The target, a bacterial mitomycin resistance protein: MKTPDRKTVSQLEQLPNIGPAMGKDLRLLDIHHPRQLIGKDPFTLYSELCTLTKTRHDPCVIDVFMSVIHFMEGGEARPWWTFTDERKKRTGN

The starting nanobody (VHH): QLQLVESGGGLVQAGGSMRLSCAASRNIEDDYAGWHRQAPGKQRELVAKIYLDNPQYADSVKGRFTISRDNTKNTVYLQMNSLKVEDTAVYYCAALDTTTLDKYWGQGTQVTVSS

Predicted structure:
Amino acid sequence: MKTPDRKTVSQLEQLPNIGPAMGKDLRLLDIHHPRQLIGKDPFTLYSELCTLTKTRHDPCVIDVFMSVIHFMEGGEARPWWTFTDERKKRTGN
Amino acid sequence: QLQLVESGGGLVQAGGSMRLSCAASRNIEDDYAGWHRQAPGKQRELVAKIYLDNPQYADSVKGRFTISRDNTKNTVYLQMNSLKVEDTAVYYCAALDTTTLDKYWGQGTQVTVSS
Repeated sequence: MKTPDRKTVSQLEQLPNIGPAMGKDLRLLDIHHPRQLIGKDPFTLYSELCTLTKTRHDPCVIDVFMSVIHFMEGGEARPWWTFTDERKKRTGN
Repeated sequence: QLQLVESGGGLVQAGGSMRLSCAASRNIEDDYAGWHRQAPGKQRELVAKIYLDNPQYADSVKGRFTISRDNTKNTVYLQMNSLKVEDTAVYYCAALDTTTLDKYWGQGTQVTVSS
């Protein structure tokens, strides 16, 4: 897993858990720089992505969004699947 | 540098209310601010955050807790209502300087909710 320096990341694909496909999705959401993730709501981003693509994406996309928002807000880099329990708790299931 | 000082913690009965304050050493109007908590034997968890006057909450506190700030006093608040024993923890104020991306923490204030 990538463990970049939060202060020096300048491209989305430098973020933990972000490959080319997720980078493309973030750009579709008009997110082009890692700093733009600060203050974002991962569930809102997921809902917007589904709307823009007219597709119901795998819920693990929420976990990835949670991971990179957590990271940019000063948390540690963690694999996205470590956020699954938190996602289910926040959704009531 | 940014210094954060929490106050307002203490002992409260379940169902009660308490307000925590976090005084910042400079204006943080354009910065991220948040409250985290850590119960004994558990990981520190985000409780509430606020950025550009847009608050977000952990689902476990939604509807009971309110984060706010007074930019004239450089202070962030956490209003806690309908407190439960499960809310017992040390509460930490945090801020992220959005220019430098440095993260700052207060020393913490204990909140104990008795049944």

The site centered on the target's I38 to D41 loop and helix residue E73, flanked by R6, K7, R35 and R90. Binder Y32, Y51 and L96 covered I38, K49 formed a salt bridge with E73, and L101 in CDR3 lay against R6, K7 and R35. Numbering is sequential along each chain, not an antibody scheme. All structures and binding effects here were computed, not measured. Each round modified the best design so far, called the reference.

Round 1 tried T99Y and K103E, which scored far below the starting design. Binder T99 had made a backbone hydrogen bond to target R35, and K103 had bonded to the backbone of target E73. The variant could not be placed reliably. A glutamate near E73 may have been repelled, but neither change was tested alone.

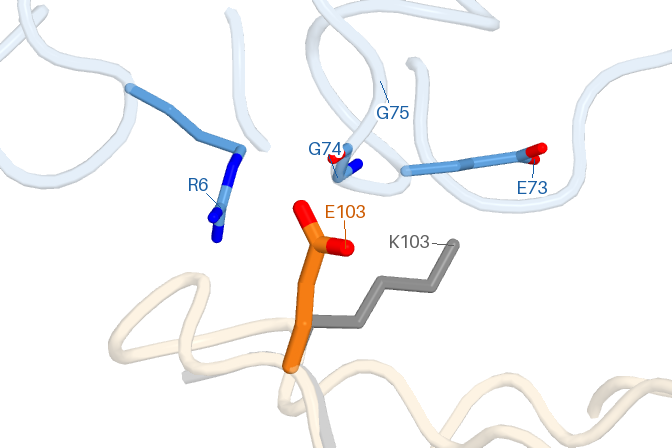
K103E laid onto the reference pose near target R6, E73 and G74, with the old side chain gray, the new one orange and target residues blue. Each close-up shows one of several predicted models, with close polar atoms joined by dashes; a bond that most other predictions lack is treated as absent in the text.

In round 2, Y32L, D53E and K103E were predicted to impair binding severely. Binder Y32 had rested on target I38 and E73, while D53 had no lasting contact. No dependable pose emerged. The repeated charge reversal at 103 was a reasonable suspect, though unproven.

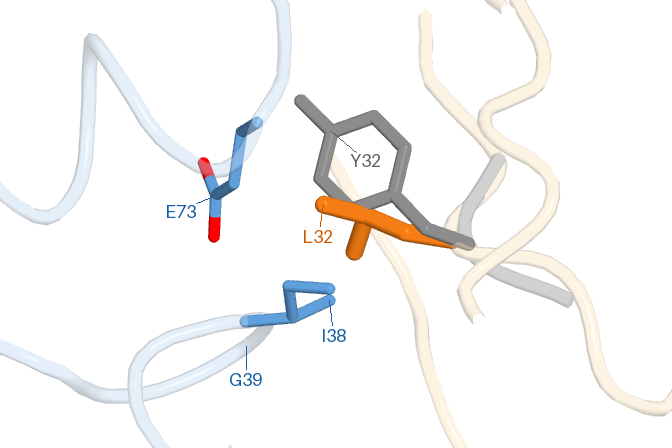
Y32L overlaid on the reference pose beside target I38, G39 and E73.

With L96Y and L101I in round 3, the modelled interface deteriorated sharply. Both binder leucines had been in contact, L96 with target I38 and E73, and L101 with R6, K7 and R35. A larger ring or a branch nearer the backbone might have spoiled the fit, but there was no trustworthy structure to check.

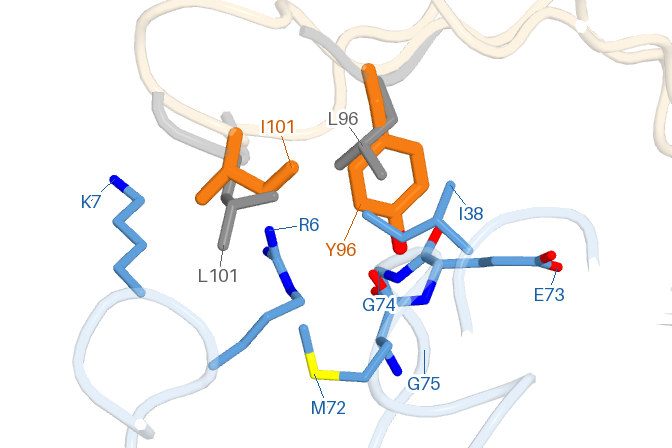
L96Y and L101I on the reference pose, among target R6, K7, I38 and E73.

Round 4 introduced Q56N and A58Y, and the modelled interface improved. Binder A58 had made no steady contact, whereas Y58 lay against target R90. The shorter N56 only grazed target G39 and D41, giving up the glutamine's hydrogen bond. Elsewhere, binder Y32 gained a hydrogen bond to E73, and K49 reached G39 and the K40 backbone. Aromatic rings pair well with arginine, which may explain part of the gain. Both changes were carried forward.

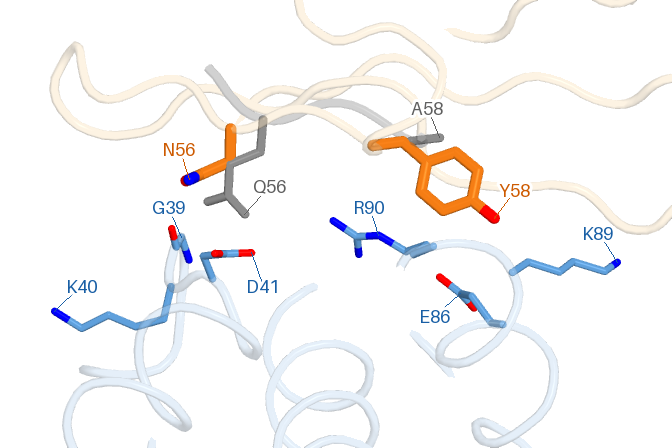
Q56N and A58Y with target G39, D41 and R90.

The calculation strongly disfavored Y32W, Y51T and L101H in round 5. These altered both binder tyrosines over target I38 and put a more polar ring where leucine had met R6, K7 and R35. With the pose uncertain, reduced coverage of I38 and G39 by the small threonine was only one possible cause.

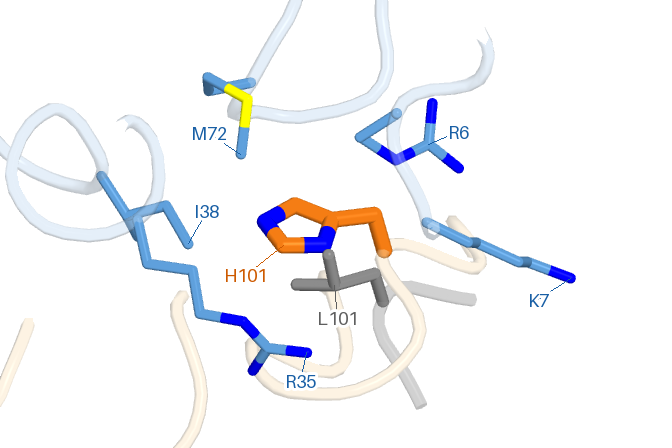
L101H superimposed on the reference pose near target R6, K7 and R35.

Round 6 combined Y51E, Y58G and K103R and scored far below the reference. The binder lost the rings that had covered target I38, G39 and R90, and no convincing complex was found. Those losses seemed likelier causes than the swap at 103, which kept the charge.

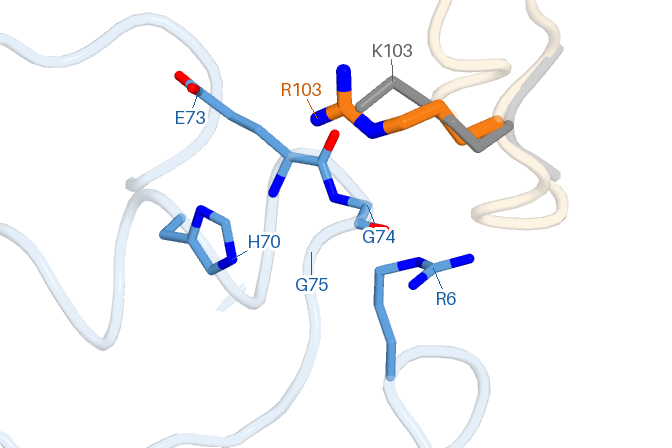
K103R on the reference pose beside target R6, E73 and G74.

Y32H, K49Y and Y51F, in round 7, made the modelled interaction much weaker. Binder Y32 had hydrogen-bonded to target E73, and K49 had linked that carboxylate to the K40 backbone. Tyrosine cannot supply the salt bridge, a plausible cost, although without a reliable pose it could not be separated from the other changes.

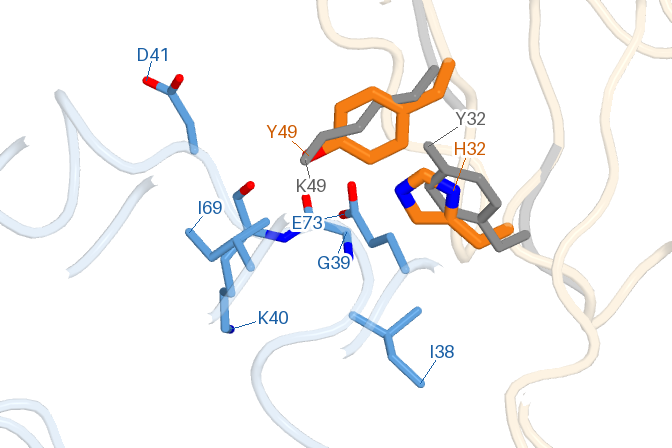
K49Y and Y32H overlaid on the reference pose near target I38, K40 and E73.

Round 8 tested Y32R and Y57P, which scored below the reference. Binder R32 kept contact with target I38 and formed a salt bridge with E73. Proline, which has no backbone NH, lost the hydrogen bond from position 57 to target R90. Binder Y58 took up a backbone bond to R90, but its packing moved from R90 to F43. That rearrangement may have outweighed any benefit of the new charge pair.

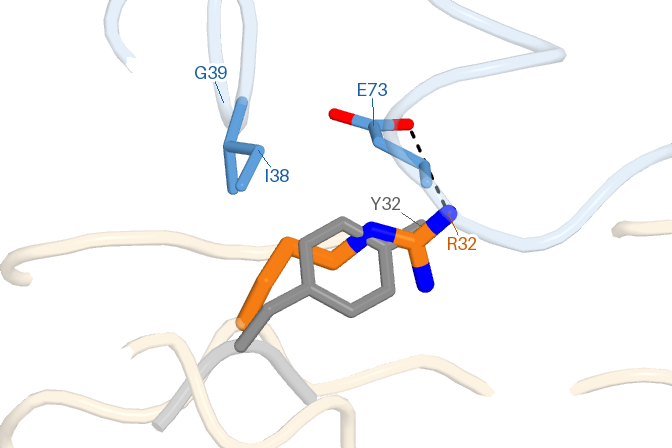
Y32R with target I38, G39 and E73.

In round 9, Y32L, N54T and L101W were predicted to improve binding. Binder W101 lost the leucine's backbone bond to target R6 but still lay against R6, K7 and R35, and it now touched M72 and hydrogen-bonded to its backbone. An indole offers both a broad face and an NH donor, making it the likeliest contributor, though it was not isolated.

Binder L32 stayed on target I38 and E73 without the tyrosine's hydrogen bond, and T54 had no steady contact. N56 bonded to the G39 backbone and T98 met I38, while L96 left I38 and Y57 lost its bond to R90. All three changes joined the reference. Y32L was evidently tolerable here, which cast more suspicion on its companions in round 2.

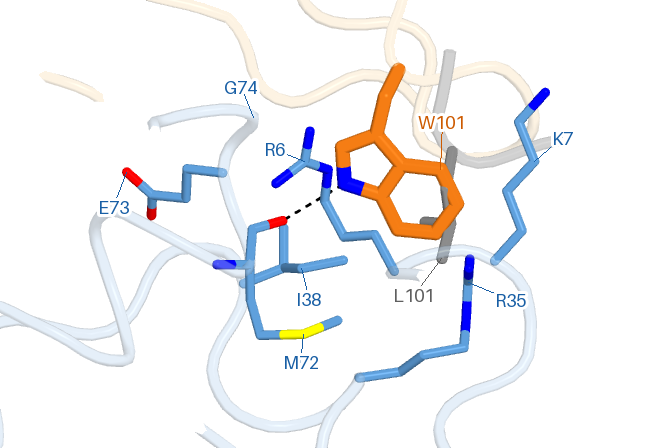
L101W among target R6, K7, R35 and M72.

Round 10 brought L32N and W101Q, and the modelled interface deteriorated greatly. The binder adopted a different pose, with N32 bonding to the backbone of target E73 and Q101 to those of G74 and E76. These polar contacts apparently could not replace the packing against I38 and the surface that had held the tryptophan.

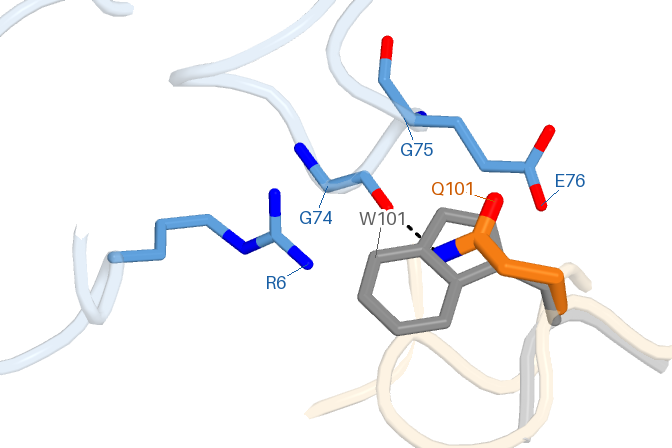
W101Q near target G74, G75 and E76, with the old binder laid onto the new pose.

N56H, Y58K and T99W were disfavored in round 11. Binder H56 bonded to target D41 instead of the G39 backbone, and K58 lost the tyrosine's contact with R90, perhaps because like charges repel. W99 merely brushed target R35 while W101 lost its contact there, so the added bulk seemed to buy little.

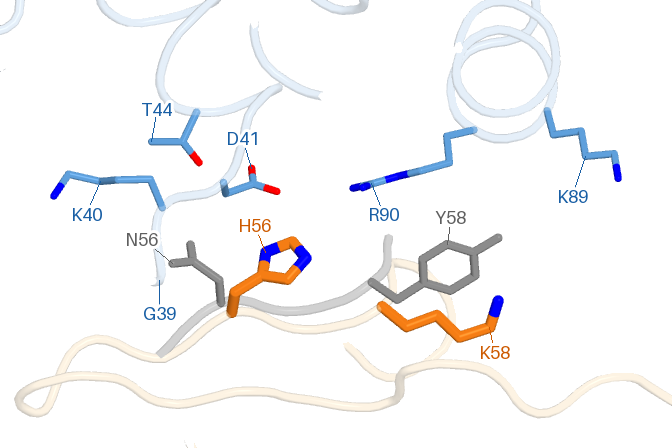
N56H and Y58K with target G39, D41 and R90.

For round 12, K49Q and W101M gave a much weaker modelled interaction. Binder Q49 still hydrogen-bonded to target E73, but the salt bridge and the bond to the K40 backbone were gone. M101 covered much the same surface as tryptophan, plus I38, without bonding to M72. Renewed contacts from binder D102 and K103 did not compensate, suggesting that the lysine's charge, the indole or both mattered.

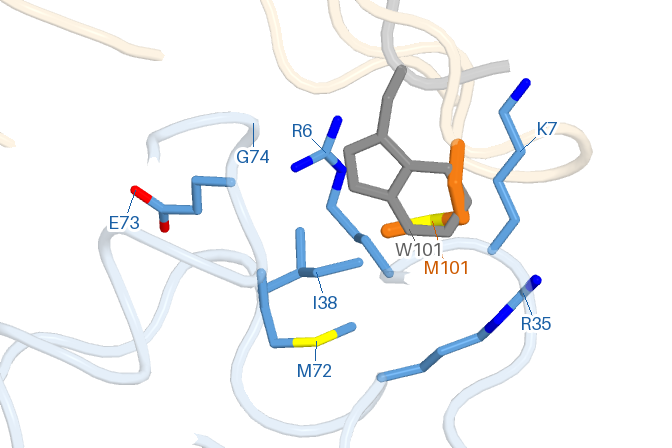
W101M among target R6, K7, R35, I38 and M72.

Round 13 paired L32G with N56Y and scored far below the reference. Glycine removed the binder side chain lying on target I38 and E73, while tyrosine put a large ring where a small amide had bonded to G39. Either a gap or crowding could have been responsible, as the variant had no well-defined pose.

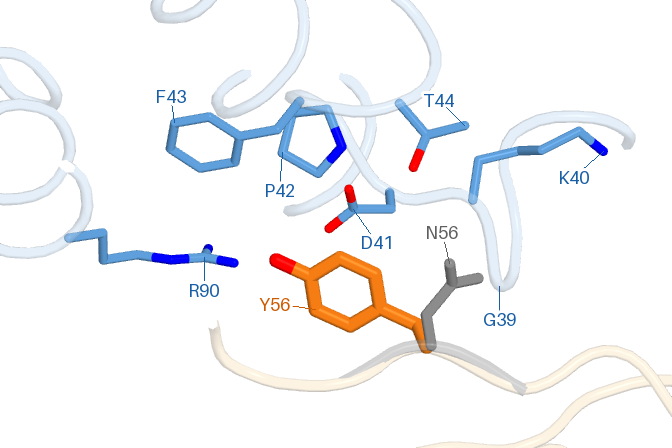
N56Y superimposed on the reference pose near target G39, D41 and R90.

L32M, L96F and W101Y were predicted to impair binding heavily in round 14. Binder M32 lost target I38, although F96 reached both I38 and G74. Y101 retained R6, K7 and M72 but lost R35 and the hydrogen bond to M72. This hinted that an aromatic ring alone did not reproduce the tryptophan's fit, though the other changes may have contributed.

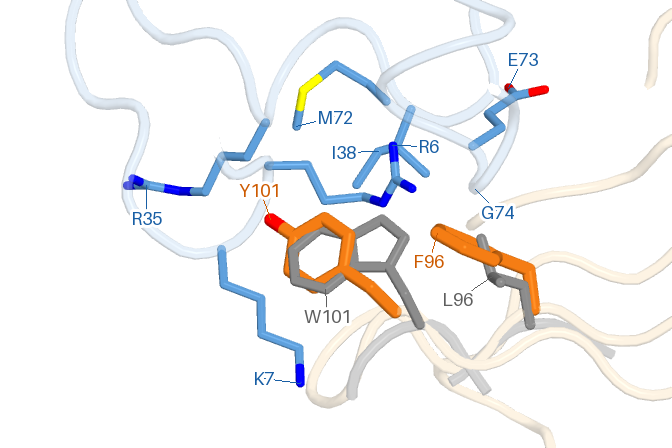
W101Y and L96F with target R6, R35, I38, M72 and G74.

With K49R and T98I in round 15, the modelled interaction got weaker. Binder R49 kept the salt bridge to target E73 and the bond to the K40 backbone, and I98 kept the contacts with R35 and I38. L32 and W101 even gained some packing. The contacts did not explain this result.

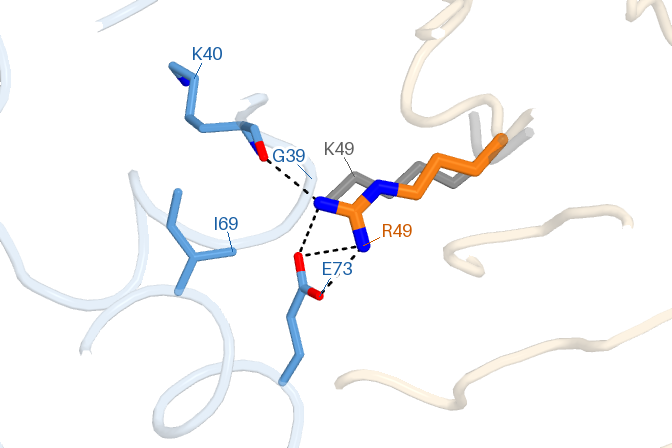
K49R with target G39, K40, I69 and E73.

Round 16 tried N56D, T100F and W101K, which the calculation strongly disfavored. Binder T100 had only skimmed target K7. The other changes placed an acid near target D41 and a positive charge near R6, K7 and R35. Repulsion at both places was plausible, but no reliable pose was available to show it.

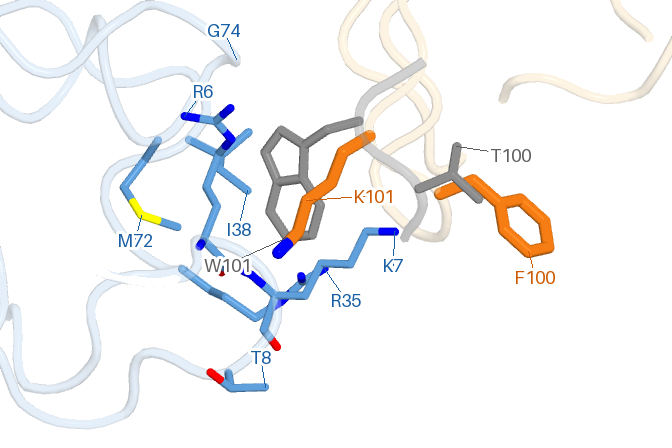
W101K and T100F on the reference pose near target R6, K7, R35 and M72.

In round 17, Y51D and Y58N made the modelled interface deteriorate sharply. Small polar groups replaced the binder rings on target I38, G39 and R90, and the binding geometry became uncertain. As in round 6, lost packing was a likely cause, but the two positions were again changed together.

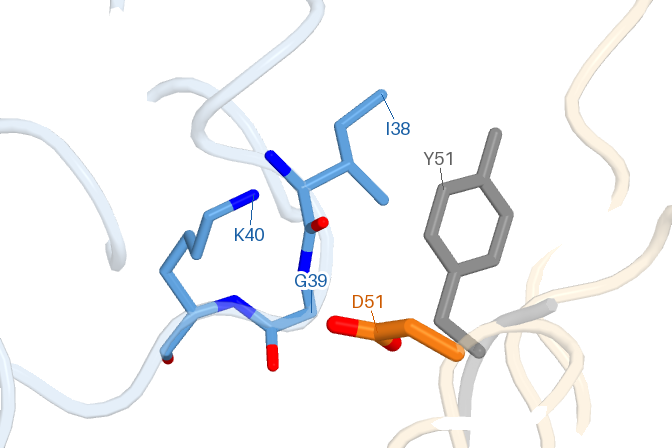
Y51D overlaid on the reference pose beside target I38, G39 and K40.

The best design overall came from round 9. It carried Y32L, N54T, Q56N, A58Y and L101W, and its predicted binding was far better than that of the start.

Its sequence: QLQLVESGGGLVQAGGSMRLSCAASRNIEDDLAGWHRQAPGKQRELVAKIYLDTPNYYDSVKGRFTISRDNTKNTVYLQMNSLKVEDTAVYYCAALDTTTWDKYWGQGTQVTVSS

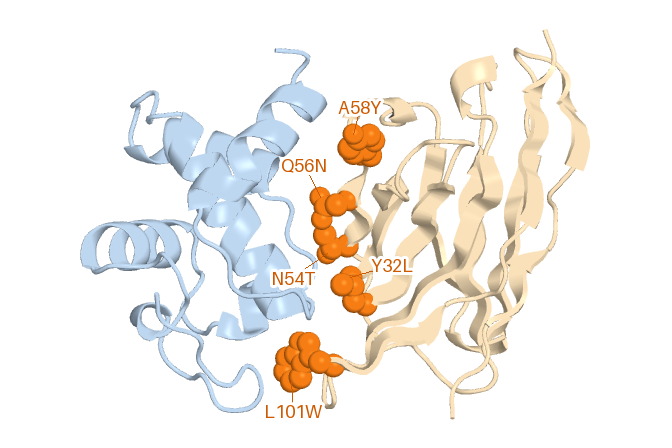
The final complex, with the target pale blue, the binder pale orange and side chains that differ from the start as orange spheres.

Against this target, the predictions favored broad packing surfaces supported by a few well-placed polar groups. At binder position 101 that meant tryptophan, spanning target R6, K7, R35 and M72 and bonding to the M72 backbone. At 49 it meant lysine, joining target E73 to the K40 backbone. Tyrosines at 51 and 58 covered the I38 and G39 patch and R90, respectively. Leucines at 32 and 96 lay against E73, with L32 also on I38, while a compact N56 bonded to the G39 backbone and T98 made a backbone bond to R35.

The predictions disfavored variants that put like charges near target E73, D41, R90 or the basic patch around R6, as well as those that replaced the main packing residues with small or polar ones. Extra bulk at 56, 96 or 99 also appeared only in lower-scoring designs, and added contacts did not guarantee a gain. Because every change came with others, these preferences are best supported as a combination.